Target, a phosphopantetheine-binding protein from Streptomyces (possibly a single domain of it): MGTAECLEVVLAAASEIFGTKVSAADNFFDLGGNSLVAVQLTAQLEEHLSKEVDNIDLLSAQNFEEFSMRLTE

Starting antibody Fv: VH: QVQLQESGPGLVKPSETLSVTCTVSGGSVSSGKYLWGWIRQPPGKGLEWIGSIFRGEFTFYNPSLKSRVTISVDTSKNQFSLKLSSVTAADTAVYYCARIDNYSSSPSDHIGTFDFQHWGQGTLVTVSS VL: DIQMTQSPSTLSASVGDSVTITCRASQSVRRGPAWYQQKPGKAPKLLIYKASNLMSGVPSRFSGSGSGTEFTLTISSLQPDDFATYYCQQNSKSLWTFGQGTKLEIK

The site combined helical residues of the target, including Phe29, Ile56, Asp57, Leu59 and Met69, with loop residues such as Glu52 and Asp54. At the start, VH made mostly nonpolar contacts, while VL formed salt bridges to Glu52 and Asp57. Antibody residues are marked VH or VL and numbered sequentially along each chain; residues with no chain label belong to the target.

All structures and binding effects described here were computed, not measured. Each variant was built from, and compared with, the working design, the best one up to that point.

## Variant 1: VH 54

VH Phe54Pro was predicted to destabilize the complex. In CDR-H2, the phenylalanine had rested against Phe29 and Leu59, whereas proline only grazed Leu59. VH Phe60 gained contact with Asn55, but VH Glu57 lost its hydrogen bond to the Ser35 backbone. Proline probably covered too little of this nonpolar patch and may have distorted the loop. The change was dropped.

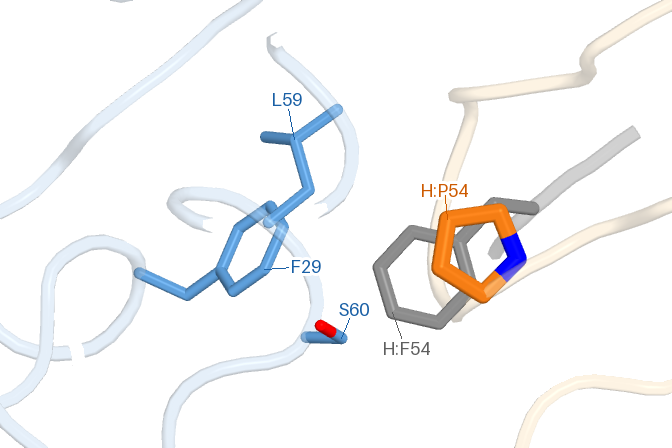
VH Phe54Pro beside Phe29, Leu59 and Ser60, with the old side chain gray, the new one orange and target residues blue. In every panel, a dashed line is a polar contact in that particular model; the description keeps to bonds found in a majority of the models.

## Variant 2: VH 103 and VL 91

Together, VH Tyr103Ser + VL Asn91Arg were predicted to stabilize the complex, and this became the working design. Neither residue at VH 103, in CDR-H3, made steady contact with the target, nor had VL Asn91 in CDR-L3. The new arginine formed salt bridges with Asp54 and Asp57 and lay against Ile56, a good match for its charged tip and aliphatic stem.

VL Arg30, Arg31 and Ser94 also gained hydrogen bonds, to the Leu71 backbone, the Arg70 backbone and Asp54 respectively, while the bond from VH Glu57 to Ser35 disappeared. The contacts suggest that VL Arg91 drove the gain, but neither change was tested alone.

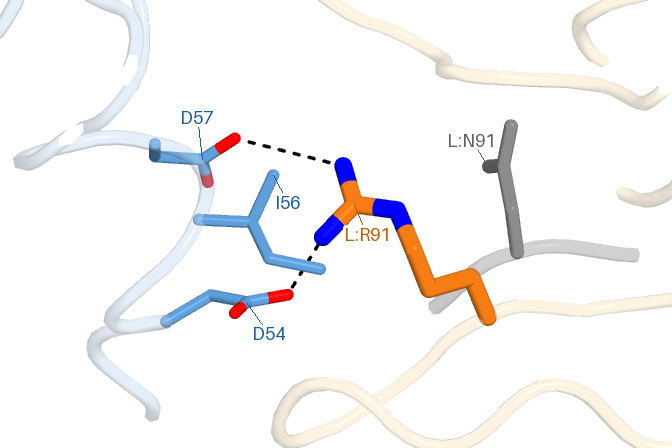
VL Asn91Arg with Asp54, Ile56 and Asp57.

## Variant 3: VH 54

With VH Phe54Leu, predicted stability was essentially unchanged. Leucine kept the contact with Leu59 but not Phe29, and VH Phe58 lost touch with Asn34. Set beside the proline result, this suggests that a sizeable hydrophobic side chain suffices here, aromatic or not. Phenylalanine was retained.

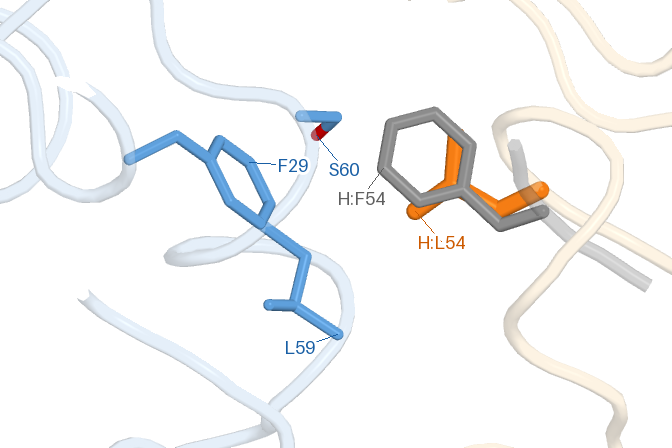
VH Phe54Leu near Phe29, Leu59 and Ser60.

## Variant 4: VH 60

A less stable complex was predicted for VH Phe60Arg. This CDR-H2 phenylalanine had lain against Ile56, and arginine found no lasting partner. Trading nonpolar contact for an unpaired charge plausibly explains the loss, and the variant was discarded.

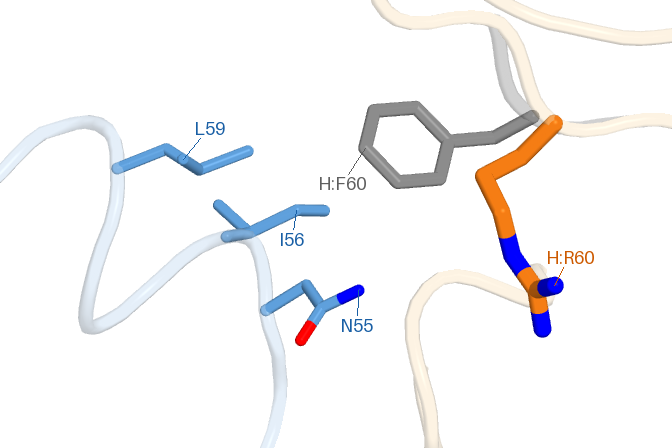
VH Phe60Arg near Asn55, Ile56 and Leu59.

## Variant 5: VH 111

VH Ile111Val had no appreciable effect on predicted stability. Both side chains touched Glu73 from CDR-H3, so the extra carbon of isoleucine apparently added little. The working design stayed as it was.

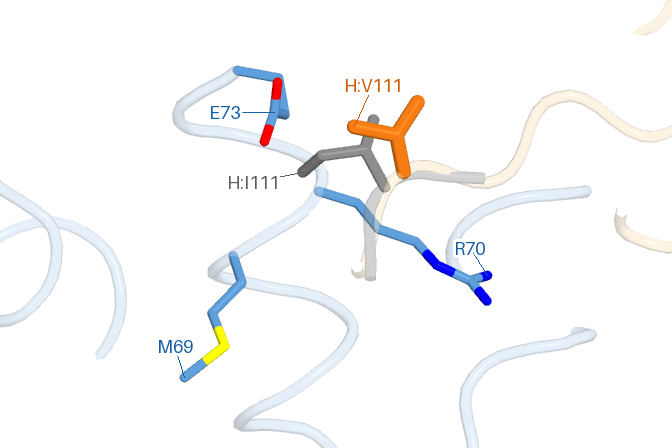
VH Ile111Val alongside Met69, Arg70 and Glu73.

## Variant 6: VL 93

VL Lys93His was predicted to stabilize the complex and was carried forward. In the working design, this CDR-L3 lysine had formed a salt bridge with Glu46 and met Glu52 through packing and a backbone hydrogen bond. Histidine kept the Glu52 contacts, both hydrogen-bonded to Glu46 and lay against it, and added a backbone bond to Asp54. VL Arg30 gained a salt bridge with Glu52, while VH Phe58 lost contact with Asn34.

A compact polar ring may fit among these glutamates better than a flexible lysine, even at the cost of the lysine's salt bridge.

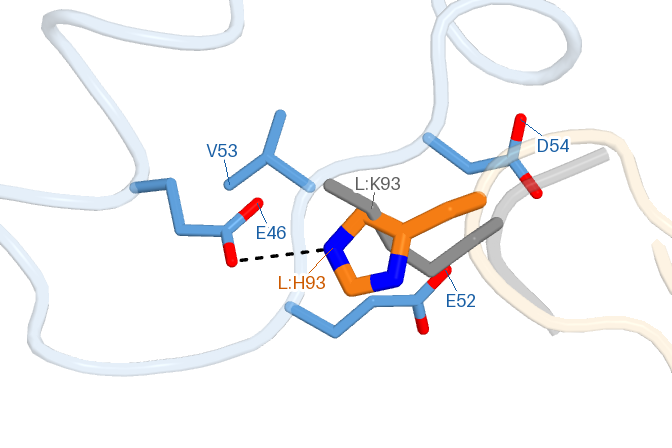
VL Lys93His among Glu46, Glu52, Val53 and Asp54.

## Variant 7: VL 29 and 33

The pair VL Val29Ile + VL Pro33Val gave a complex predicted to be more stable, and became the working design. Neither CDR-L1 position touched the target steadily, before or after. Between them, however, VL Arg30 gained a hydrogen bond to the Glu52 backbone and no longer sat near the like charge of Lys51. VL Ser92 came against Glu52, and VL His93 lost its backbone bond to Asp54.

The changes may have acted indirectly by reshaping the loop that presents VL Arg30. Their separate contributions are unknown.

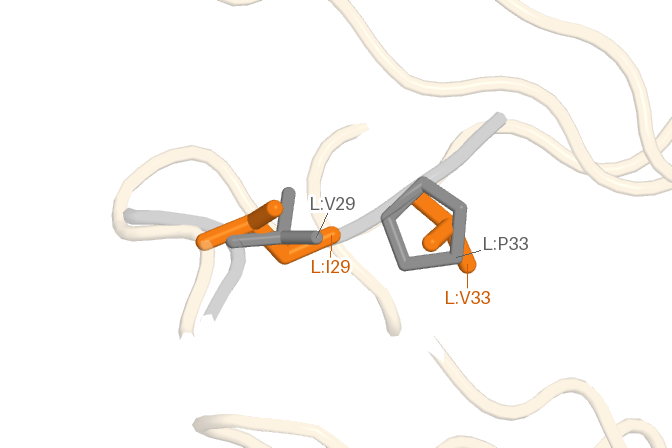
VL Val29Ile + VL Pro33Val, with no target residue close enough to be drawn.

## Variant 8: VH 109

Predicted stability stayed about level with VH Asp109Ser. Neither side chain engaged the target from this CDR-H3 position, so its charge seemed to matter little. Aspartate was kept.

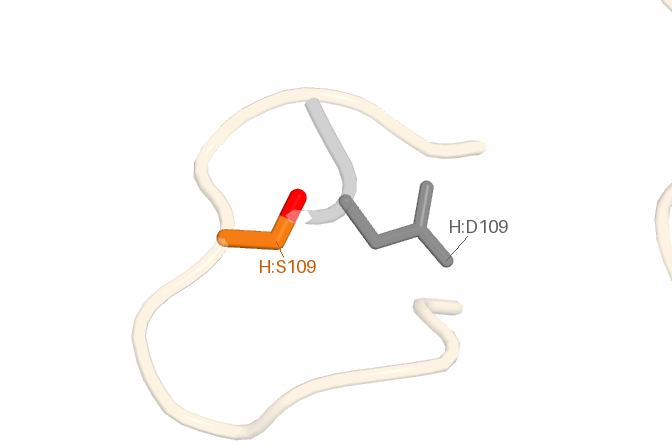
VH Asp109Ser, with the old binder laid onto the new pose and no target residue close enough to be drawn.

## Variant 9: VH 102 and 111

VH Asn102Arg + VH Ile111Gln were predicted to destabilize the complex greatly. In CDR-H3, the asparagine had only brushed Arg70; arginine pressed against it, bringing positive charges together. VH Ile111 by now had no steady contact, and glutamine hydrogen-bonded to the Met69 backbone.

Across the interface, VL Arg30 lost its bond to the Glu52 backbone, VL Ser92 left Glu52, and VL Arg91 left Ile56. The new hydrogen bond evidently did not compensate, and the pair was rejected.

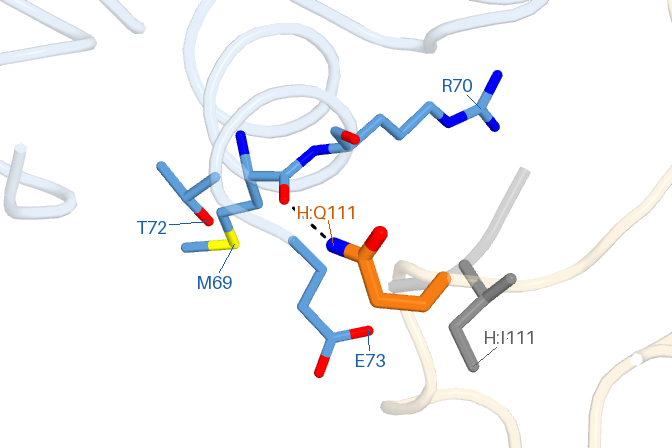
VH Ile111Gln with Met69, Arg70, Thr72 and Glu73.

## Variant 10: VH 102

On its own, VH Asn102Arg was predicted to be roughly neutral and was not adopted. The arginine again crowded Arg70, and VL Arg91 again left Ile56. VL Arg30 lost its salt bridge with Asp57 and approached Lys51. These contacts do not explain why the change was tolerated.

The large loss in variant 9 therefore seems to have required VH Gln111, alone or in combination with the arginine. Since valine had been tolerated there, VH 111 may prefer a nonpolar residue.

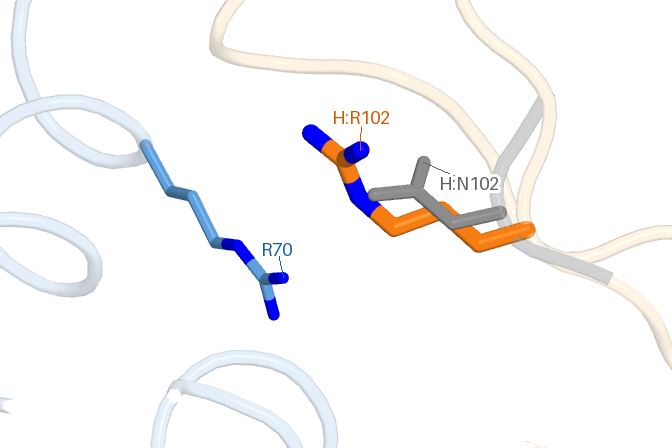
VH Asn102Arg next to Arg70.

## Variant 11: VL 92 and 93

For VL Ser92Lys + VL His93Asn, the prediction was severe destabilization. Serine had touched Glu52, and histidine had engaged both Glu46 and Glu52. The variant could not be placed reliably on the target, so its contacts are unknown. Lysine may have been too bulky or asparagine too small, but the two effects cannot be separated. Neither change was kept.

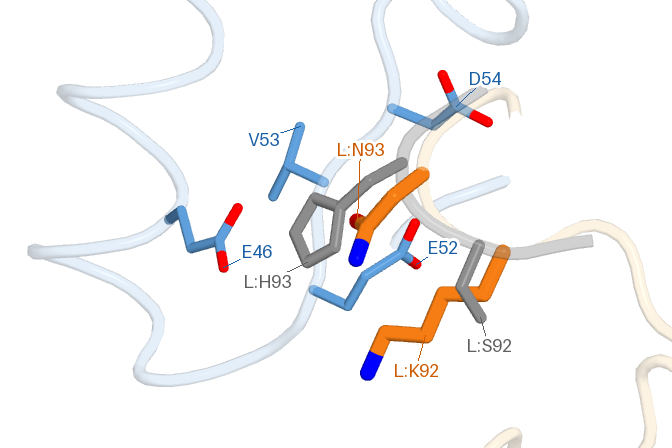
VL Ser92Lys + VL His93Asn laid onto the earlier design's pose, near Glu46, Glu52, Val53 and Asp54.

## Variant 12: VL 31 and 91

VL Arg31Lys + VL Arg91Gln were predicted to destabilize the complex sharply and were discarded. VL Arg31, in CDR-L1, had formed salt bridges with Glu52 and Asp57, and VL Arg91 with Asp54 and Asp57. No trustworthy binding arrangement emerged for the variant. Glutamine removes a charge and lysine offers fewer hydrogen-bond donors than arginine, so either could have undermined the hold on this acidic patch.

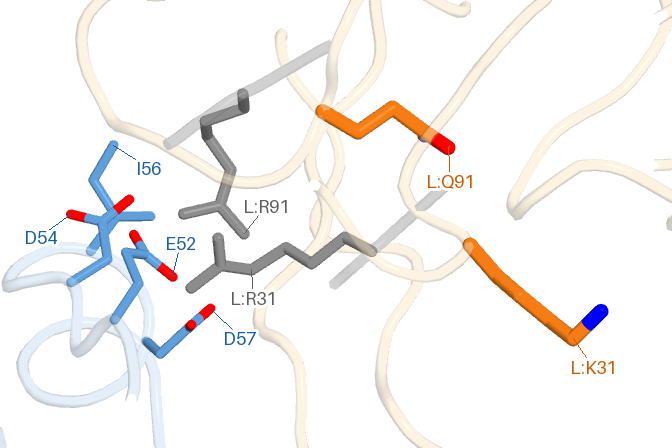
VL Arg31Lys + VL Arg91Gln laid onto the earlier design's pose, near Glu52, Asp54, Ile56 and Asp57.

## Variant 13: VH 112 and VL 91

Combining VH Gly112Ile + VL Arg91Phe brought a large predicted loss of stability, and the pair was set aside. The CDR-H3 glycine had just reached Asp57 and Arg70, while the arginine had paired with Asp54 and Asp57. The variant's position on the target was too uncertain to interpret. Phenylalanine cannot form salt bridges, and isoleucine may not have fitted in place of glycine; either could be responsible.

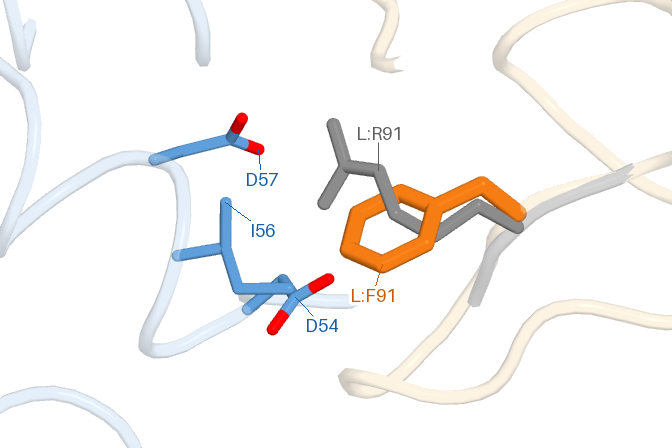
VL Arg91Phe laid onto the earlier design's pose, near Asp54, Ile56 and Asp57.

## Variant 14: VL 30 and 91

With VL Arg30His + VL Arg91Lys, the complex was predicted to be far less stable. VL Arg30 had formed salt bridges with Glu52 and Asp57 and hydrogen bonds to the Glu52 and Arg70 backbones; histidine merely skimmed Glu73. VL Lys91 kept the bridge to Asp54 but lost Asp57 and Ile56.

VL Arg31 and Ser92 also lost Glu52, despite new bonds from VL Arg31 to the Arg70 backbone and from VL His93 to Asp54 through the backbone. Arginine's broad guanidinium group probably serves these clustered acids better than either substitute, although neither was tested singly. Both arginines were retained.

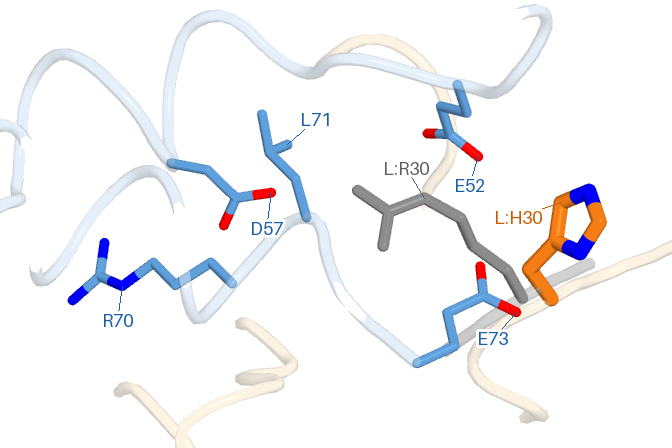
VL Arg30His with Glu52, Asp57, Arg70, Leu71 and Glu73.

## Variant 15: VH 55

VH Arg55Ser was predicted to destabilize the complex substantially and was dropped. The CDR-H2 arginine had lain against Phe29, which serine did not reach. VL Arg30 lost its salt bridge with Glu52, VL Ser92 left the same residue, and VL His93 no longer rested against Glu46. Meanwhile VL Arg31 paired with Asp54, and VL Ser94 bonded to the Ile56 backbone. These distant shifts suggest that the long side chain helped set the orientation of the whole Fv.

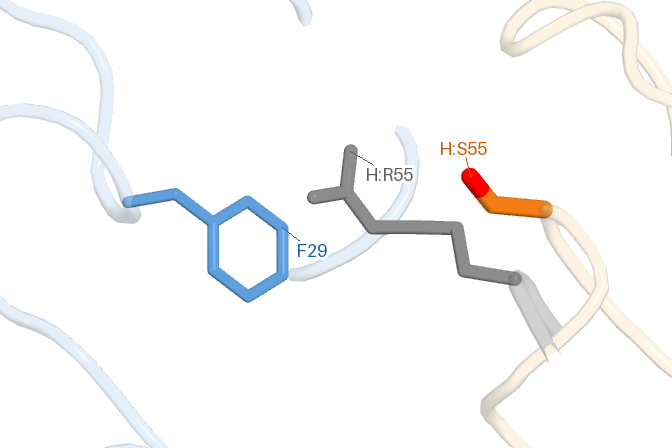
VH Arg55Ser beside Phe29.

## The final design

Variant 7 was the best design overall: VH: QVQLQESGPGLVKPSETLSVTCTVSGGSVSSGKYLWGWIRQPPGKGLEWIGSIFRGEFTFYNPSLKSRVTISVDTSKNQFSLKLSSVTAADTAVYYCARIDNSSSSPSDHIGTFDFQHWGQGTLVTVSS VL: DIQMTQSPSTLSASVGDSVTITCRASQSIRRGVAWYQQKPGKAPKLLIYKASNLMSGVPSRFSGSGSGTEFTLTISSLQPDDFATYYCQQRSHSLWTFGQGTKLEIK

It carried VH Tyr103Ser + VL Val29Ile + VL Pro33Val + VL Asn91Arg + VL Lys93His. Its complex was predicted to be far more stable than the starting one, and its interface was modelled with confidence.

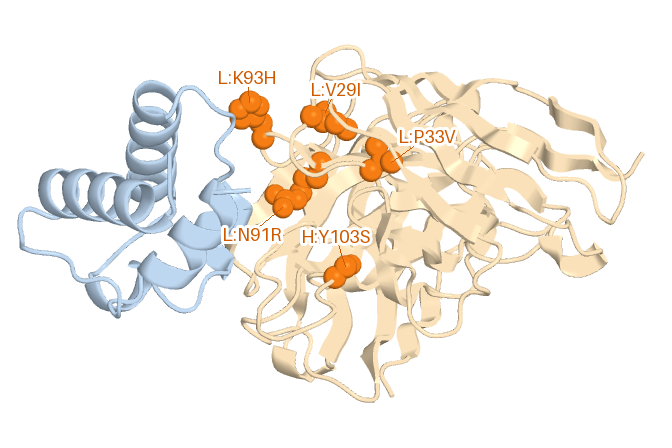
The final complex, with the target pale blue, the binder pale orange and side chains that differ from the start shown as orange spheres.

## What this target wants

The predictions favor nonpolar cover for Phe29, Ile56 and Leu59. This came from phenylalanines at VH 54, 58, 60 and 114, with VH Leu35 and VL Trp96 also meeting Ile56 and the long VH Arg55 lying against Phe29. Leucine was an acceptable substitute at VH 54.

For the acidic patch of Glu52, Asp54 and Asp57, they favor arginines at VL 30, 31 and 91, although the evidence came from paired changes. Histidine at VL 93 suited Glu46 and Glu52, flanked by serines at VL 92 and 94. Away from the contact surface, VL Ile29 and Val33 were favored as a pair.

The predictions argue against proline at VH 54, serine at VH 55, arginine at VH 60 and, less certainly, glutamine at VH 111. They also discourage disturbing the VL arginine cluster, since every variant that replaced VL Arg91 along with another residue was predicted to be much less stable.